# Side-chain swaps in a minibinder against a dirigent protein

The starting design is a 66-residue minibinder whose two helices lie against loops and strands of a dirigent protein from Kadsura heteroclita.

Target: MATFFSSSSSLFAFVFFLAHHAPTAASTHYHNHHKLKTLNFSLFQQETTNKTGFVIVKGVEAGTAPNFALPFGSMVVSMDPLTLKPDPSSEVAGVLEGTFIASTLDGLRNLAILTLRIKQVMGHEGWVYILGSVHNTKVSVVPVVGGTGDFLFVQGYVTYSPVSLKPPSFTYKFEFNLFWPPYATPGSY

Starting binder: SKLEALEDFLKILRDQLKEVKSELEEYKKENGADDDDSFVKKEKESIKQLKKMIKKTEEQIKKVKA

Predicted complex (target, then binder):
Amino acid sequence: MATFFSSSSSLFAFVFFLAHHAPTAASTHYHNHHKLKTLNFSLFQQETTNKTGFVIVKGVEAGTAPNFALPFGSMVVSMDPLTLKPDPSSEVAGVLEGTFIASTLDGLRNLAILTLRIKQVMGHEGWVYILGSVHNTKVSVVPVVGGTGDFLFVQGYVTYSPVSLKPPSFTYKFEFNLFWPPYATPGSY
Amino acid sequence: SKLEALEDFLKILRDQLKEVKSELEEYKKENGADDDDSFVKKEKESIKQLKKMIKKTEEQIKKVKA
């Protein structure tokens, strides 16, 4: 019942990003005089089946799901280190705590409800909370629904994408794309 | 579609299998390791599991195409 993943493909998000950066005609949008605090970084989830992540609710056979998918209604609860680099032995800079719920009959998506504890990254520590749908084989974009500590009032999104699958372990990449509204950052206008 | 998802997953498994096999062979050359080495044992288990998942995925693709 391992969470299947795989692909080193942040490729879809990367490819879309590169394709959409072609030069275009000049735009007046670049005259925005307001400066928002932003923070961008990546961390890597390191999960080992039945050690850091457990199926706690056995779902139902829906008859159509791919063999790699959790049965519909399955619930996995995880407490995974978040490392600075893809290598599982690299420095731990956070902890993923939360739940994945197999939420589609076709087996392609899970609902992720995650609390991402950031121990220290670029001078920040605290919690980032996300809630949204993640795809078993593709890059997913998940909104940030809030934060605490140094992330109080944070907004933004993460991308969630596979890095490697070495059963019983797997690695996923979180790319944090964070910003704060002006009222949350002293001196920001 | 289910077929597209299965084919995507199969490619992922095959690519990962190739990578793990390459890592194991490089490790054995660099370290003179045999089958009793703990890293070799771990990597061989990963290869076994990847092959099992590939076989199951291929079987499911065959059923969907039938």

Both helices contact the target stretch from Ser164 to Pro167 and the loop from Thr64 to Phe68, and the first also reaches Thr137 and Lys138. All structures and binding effects here are computed, not measured. Each mutant is built on and compared with the template, the best design so far.

## 1. Positions 4 and 23

Glutamate 4 to alanine removes a faint contact with target Lys138, and glutamate 23 to arginine replaces a salt-bridge partner of target Lys166. The pair weakens predicted binding. No reliable pose emerges, possibly because arginine sets like charges face to face.

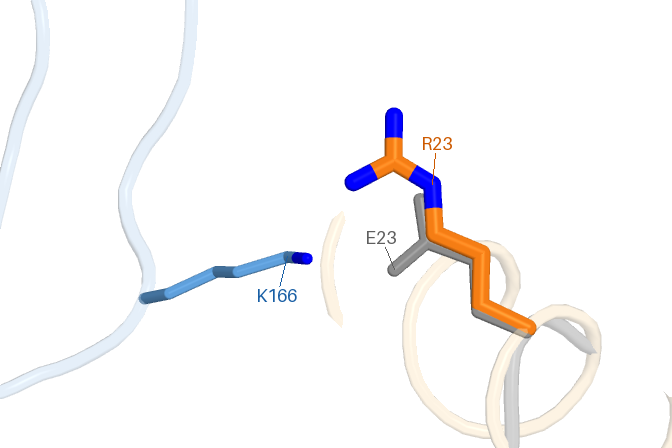
Glutamate 23 to arginine on the template's pose, with the old side chain gray, the new one orange and target Lys166 blue. Only one of the repeated predictions is pictured each time, with dashes for its possible hydrogen bonds; the discussion ignores those that don't recur across predictions.

## 2. Positions 9 and 13

Phenylalanine 9 to leucine alters a residue resting on target Phe68 and Thr137, while leucine 13 to aspartate alters one grazing Leu165. Against the template, the mutant is expected to lose on binding. Its placement is uncertain, and either the lost ring or the added charge could be responsible.

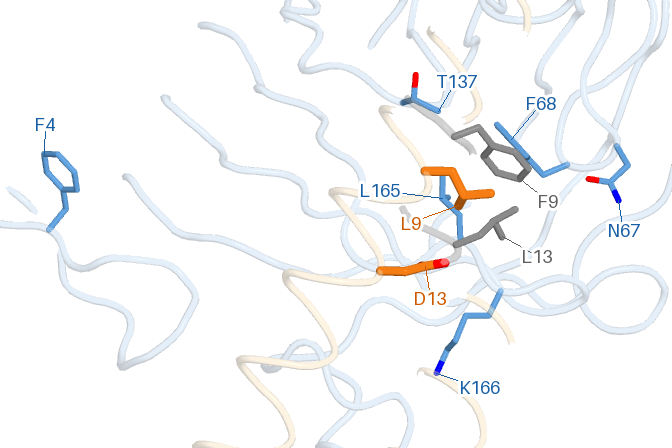
Phenylalanine 9 to leucine and leucine 13 to aspartate, with target Phe68, Thr137 and Leu165.

## 3. Position 9

Phenylalanine 9 to leucine now comes alone, beside target Phe68 and Thr137. Predicted affinity is lower than the template's. The model finds no dependable pose, suggesting that a smaller greasy side chain cannot replace the aromatic ring.

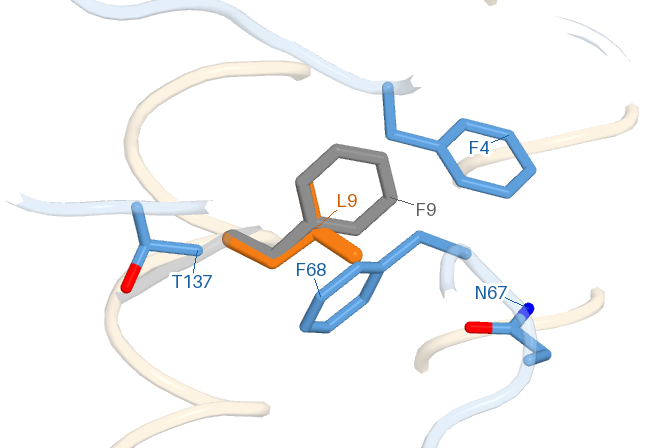
Phenylalanine 9 to leucine on the template's pose, with target Phe68 and Thr137.

## 4. Positions 20 and 50

Valine 20 to leucine enlarges a residue touching target Lys166, and leucine 50 to arginine changes one nestled against Leu165 and Pro167. These swaps are predicted to yield a looser binder. Docking is unresolved, perhaps because a charge suits that nonpolar patch poorly.

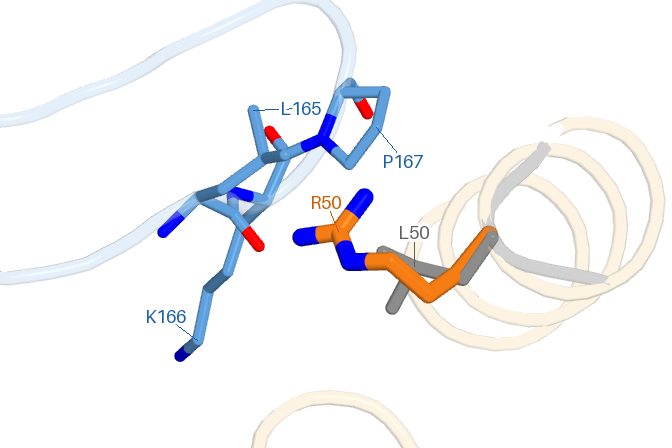
Leucine 50 to arginine on the template's pose, with target Leu165, Lys166 and Pro167.

## 5. Positions 16 and 53

Glutamine 16 to glutamate comes with methionine 53 to arginine. Both original residues touch target Leu165, and the glutamine also contacts Ser164 and hydrogen-bonds to the Leu165 backbone. The swaps reduce modelled binding and leave no trustworthy pose. Either charge may be unwelcome beside the leucine.

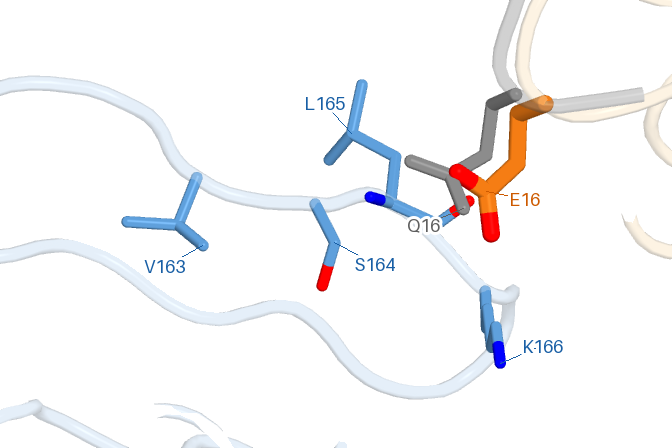
Glutamine 16 to glutamate, with target Val163 through Lys166.

## 6. Position 50

Leucine 50 to asparagine makes a polar residue of one lying against target Leu165 and Pro167. This swap weakens predicted binding. The binder has no settled placement, which suggests that the patch needs a hydrophobic partner.

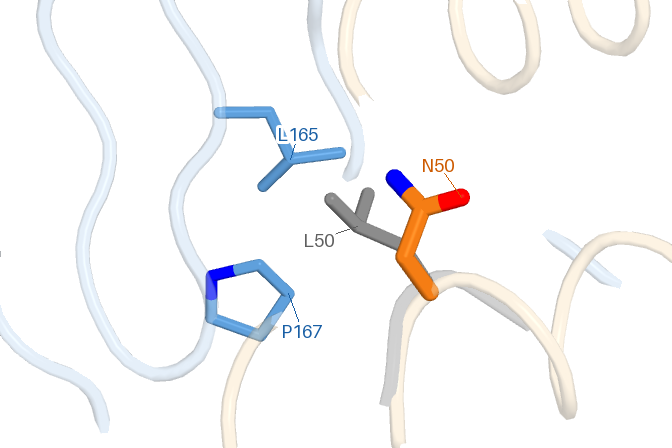
Leucine 50 to asparagine on the template's pose, with target Leu165 and Pro167.

## 7. Positions 23 and 60

Glutamate 23 to leucine removes a charge paired with target Lys166. Glutamine 60 to methionine replaces an amide that touches Pro66 and hydrogen-bonds to the backbone of Ala65 and Asn67. The mutant is predicted to bind less well than the template. Its pose is unclear, and either lost polar interaction could matter.

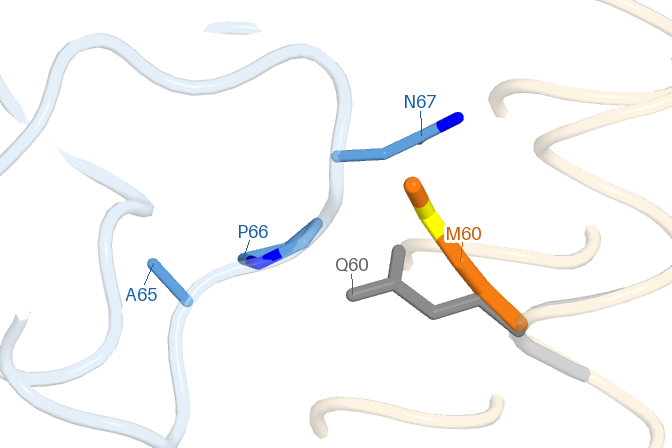
Glutamine 60 to methionine on the template's pose, with target Ala65, Pro66 and Asn67.

## 8. Positions 13 and 56

Leucine 13 to alanine trims a residue skimming target Leu165, and lysine 56 to alanine trims one leaning on Asn67. Computed affinity is higher, and this mutant becomes the template. Binder Ala13 has no consistent contact, Ala56 only brushes Asn67, and Glu43 loses its salt bridge to target Lys166. These contacts do not explain the gain.

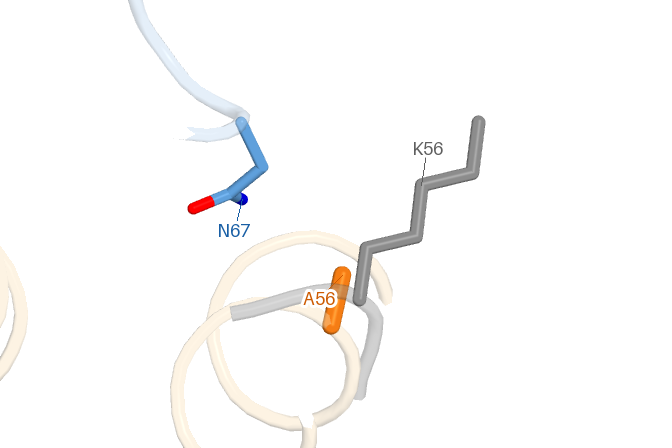
Lysine 56 to alanine, with target Asn67.

## 9. Positions 13 and 16

Alanine 13 to isoleucine enlarges a residue without a lasting contact, and glutamine 16 to isoleucine removes a hydrogen bond to the target's Leu165 backbone. The result is predicted to be a much looser binder. No pose is convincing; the missing bond or the branched bulk may be the cause.

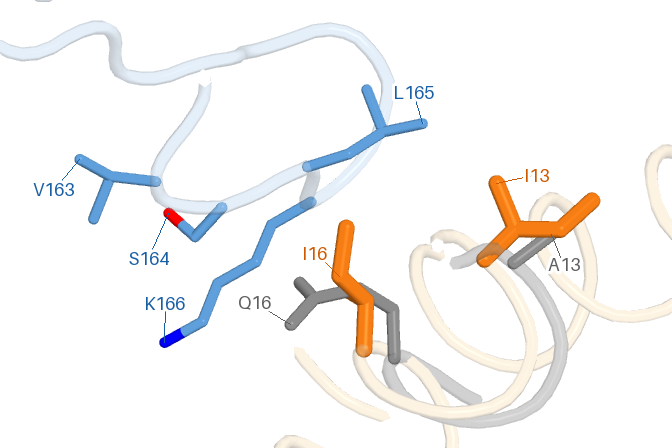
Alanine 13 to isoleucine and glutamine 16 to isoleucine, with target Val163 through Lys166.

## 10. Positions 9 and 16

Phenylalanine 9 to glutamine replaces a ring that now rests on target Phe68 and Leu165, and glutamine 16 to alanine removes the backbone-binding amide. Together they sharply reduce modelled binding. Placement is unreliable, plausibly because both the ring's packing and the hydrogen bond are forfeited.

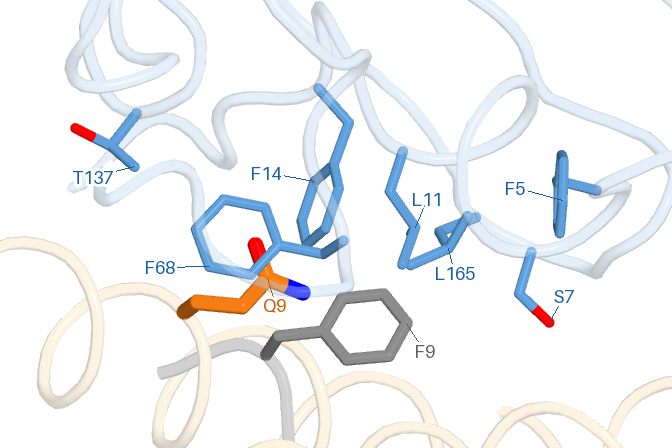
Phenylalanine 9 to glutamine, with target residues including Phe68, Thr137 and Leu165.

## 11. Positions 8 and 16

Aspartate 8 to valine changes a residue touching target Thr137, while glutamine 16 to isoleucine again replaces the hydrogen-bond partner of Leu165. The pair greatly weakens predicted binding, with no clear pose. Isoleucine 16 is shared with mutant 9, which casts suspicion on it without isolating it.

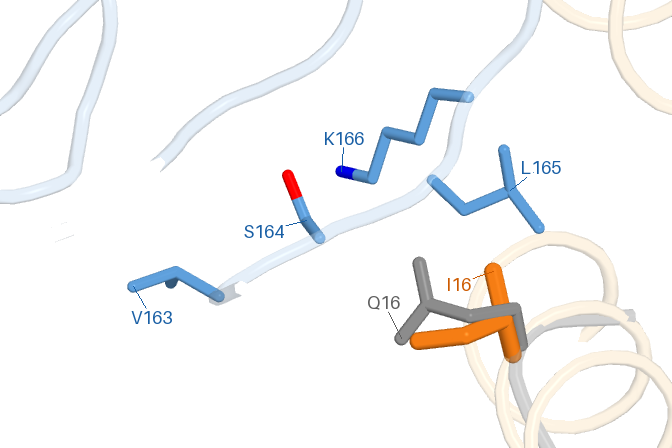
Glutamine 16 to isoleucine on the template's pose, with target Val163 through Lys166.

## 12. Position 5

Alanine 5 to lysine lengthens a residue in light contact with target Phe68, Leu108 and Thr137. Against the template, it is expected to lose on binding by a wide margin. The model cannot place it securely, probably because this largely nonpolar spot has little room for a long, charged chain.

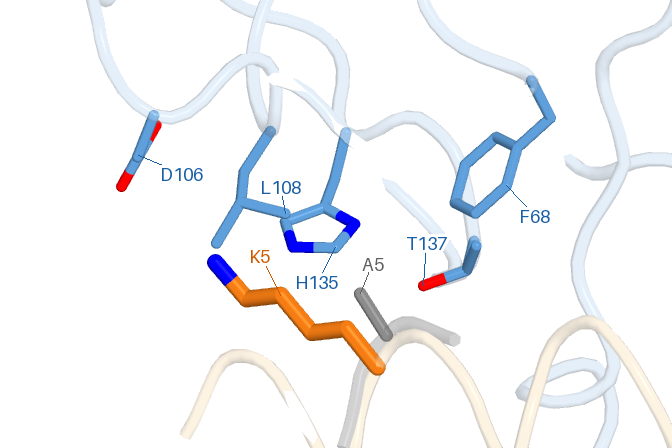
Alanine 5 to lysine on the template's pose, with target Phe68, Leu108 and Thr137.

## 13. Positions 8 and 9

Aspartate 8 to glutamine neutralizes a residue beside target Thr137, and phenylalanine 9 to leucine removes the ring from Phe68 and Leu165. Predicted affinity is far lower, and the pose is undetermined. Mutant 3 suggests that the leucine accounts for at least part of this.

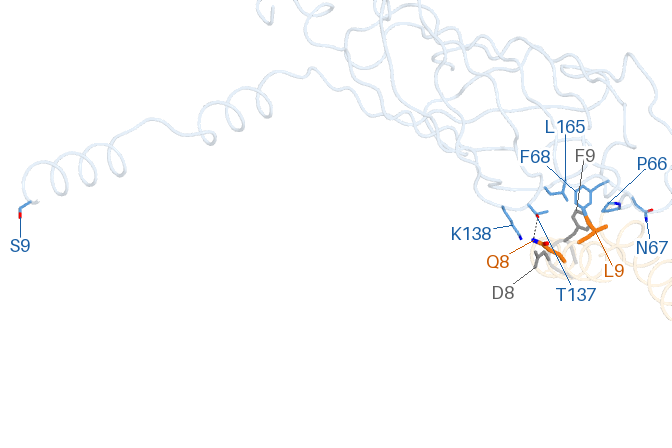
Aspartate 8 to glutamine and phenylalanine 9 to leucine, with target Phe68, Thr137, Lys138 and Leu165.

## 14. Position 49

Glutamine 49 to glutamate adds a charge to a residue resting on target Pro167. The swap yields a tighter predicted binder and is carried forward. Binder Glu49 keeps that contact, and Gln60 gains a hydrogen bond to target Asn67. Attraction to nearby target Lys166 might help, although Glu49 forms no salt bridge.

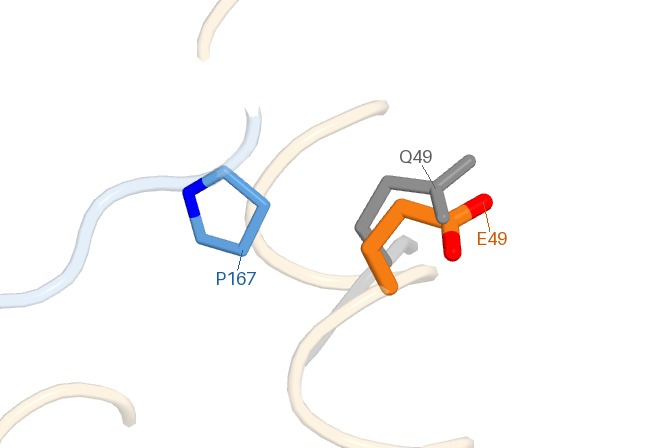
Glutamine 49 to glutamate, with target Pro167.

## 15. Positions 16 and 46

Glutamine 16 to serine shortens the residue bonded to the target's Leu165 backbone, and serine 46 to alanine removes a hydroxyl bonded to the Pro167 backbone. The pair strongly boosts modelled binding, and both swaps enter the template.

Binder Ser16 retains the hydrogen bond, while Ala46 sits against target Lys166 and Pro167. Binder Glu43 regains its salt bridge to Lys166 and Asp8 hydrogen-bonds to Thr137, though Ala5, Phe9 and Ala56 shed some packing. Smaller side chains may let the helices seat more closely, but neither swap can be credited alone.

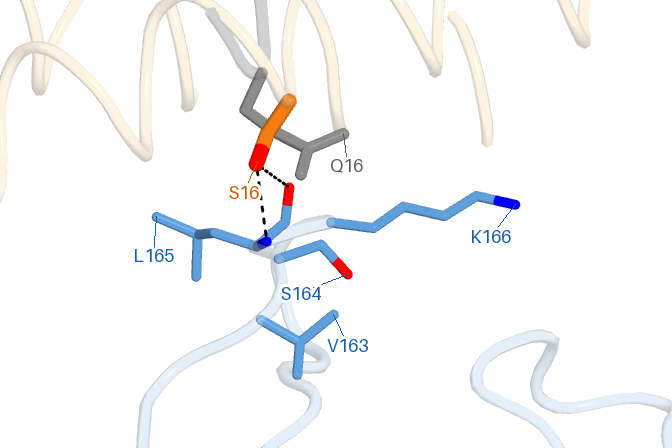
Glutamine 16 to serine, with target Val163 through Lys166.

## 16. Position 50

Leucine 50 to phenylalanine enlarges a residue lying on target Leu165 and Pro167. It greatly weakens predicted binding. The ring keeps both contacts and reaches Lys166, but binder Ala46 loses its hold on Lys166 and Pro167. Despite new contacts from binder Glu4 and Leu6, the extra bulk seems to lever the second helix away.

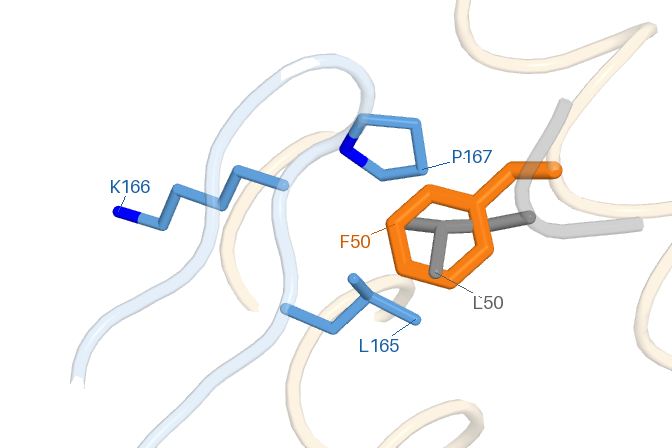
Leucine 50 to phenylalanine, with target Leu165, Lys166 and Pro167.

## 17. Positions 16 and 23

Serine 16 to tryptophan replaces the hydroxyl bonded to target Leu165, and glutamate 23 to aspartate shortens a partner of Lys166. The mutant is predicted to bind far less well than the template. Binder Trp16 touches Ser164 and Leu165 without the hydrogen bond, and Asp23 scarcely reaches Lys166. Binder Asp8 also loses its bonds to target Thr137 and Lys138, suggesting a shifted first helix.

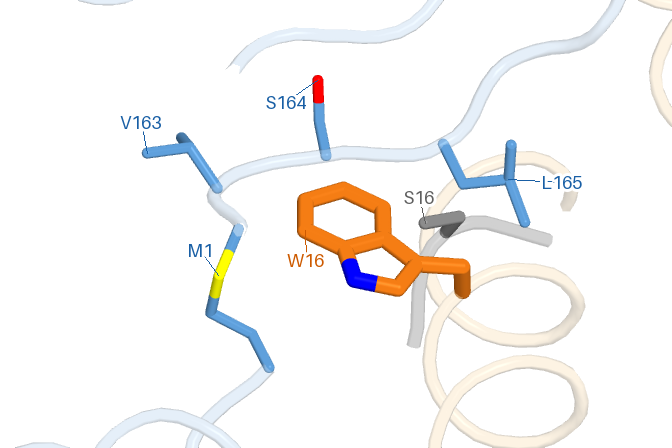
Serine 16 to tryptophan, with target residues including Val163, Ser164 and Leu165.

## What the target favors

The best design is mutant 15, which carries Ala13, Ser16, Ala46, Glu49 and Ala56. It has a confidently modelled interface and is predicted to bind far better than the start.

Final binder: SKLEALEDFLKIARDSLKEVKSELEEYKKENGADDDDSFVKKEKEAIKELKKMIKATEEQIKKVKA

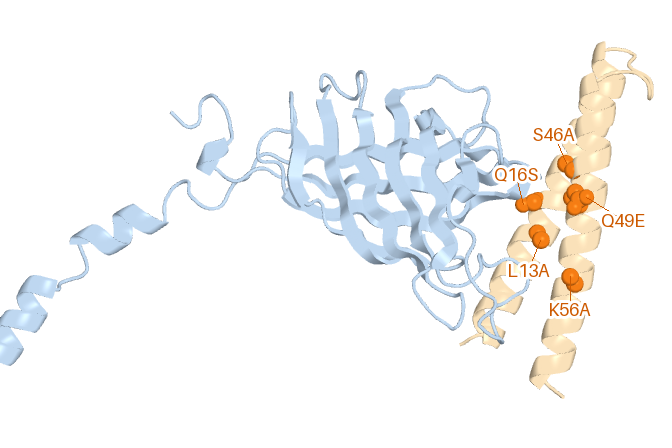
The final complex, with the target pale blue, the binder pale orange and the changed side chains as orange spheres.

The predictions favor an aromatic ring at binder position 9 against target Phe68 and Leu165, and a moderately sized hydrophobe, leucine, at 50 against Leu165 and Pro167. They prefer a small residue at 5 and glutamate over glutamine at 49.

Evidence from paired swaps is less direct. It favors a small hydrogen-bonding side chain at 16 for the target's Leu165 backbone, alanine at 13, 46 and 56, and a full-length glutamate at 23, which shares Lys166 with binder Glu43. Binder Asp8 and Gln60 supply polar contacts to the target's Thr137–Lys138 and Asn67 loops.

The predictions argue against losing the ring at 9, placing lysine at 5, making position 50 polar or bulkier, and, more tentatively, putting a nonpolar or charged residue at 16.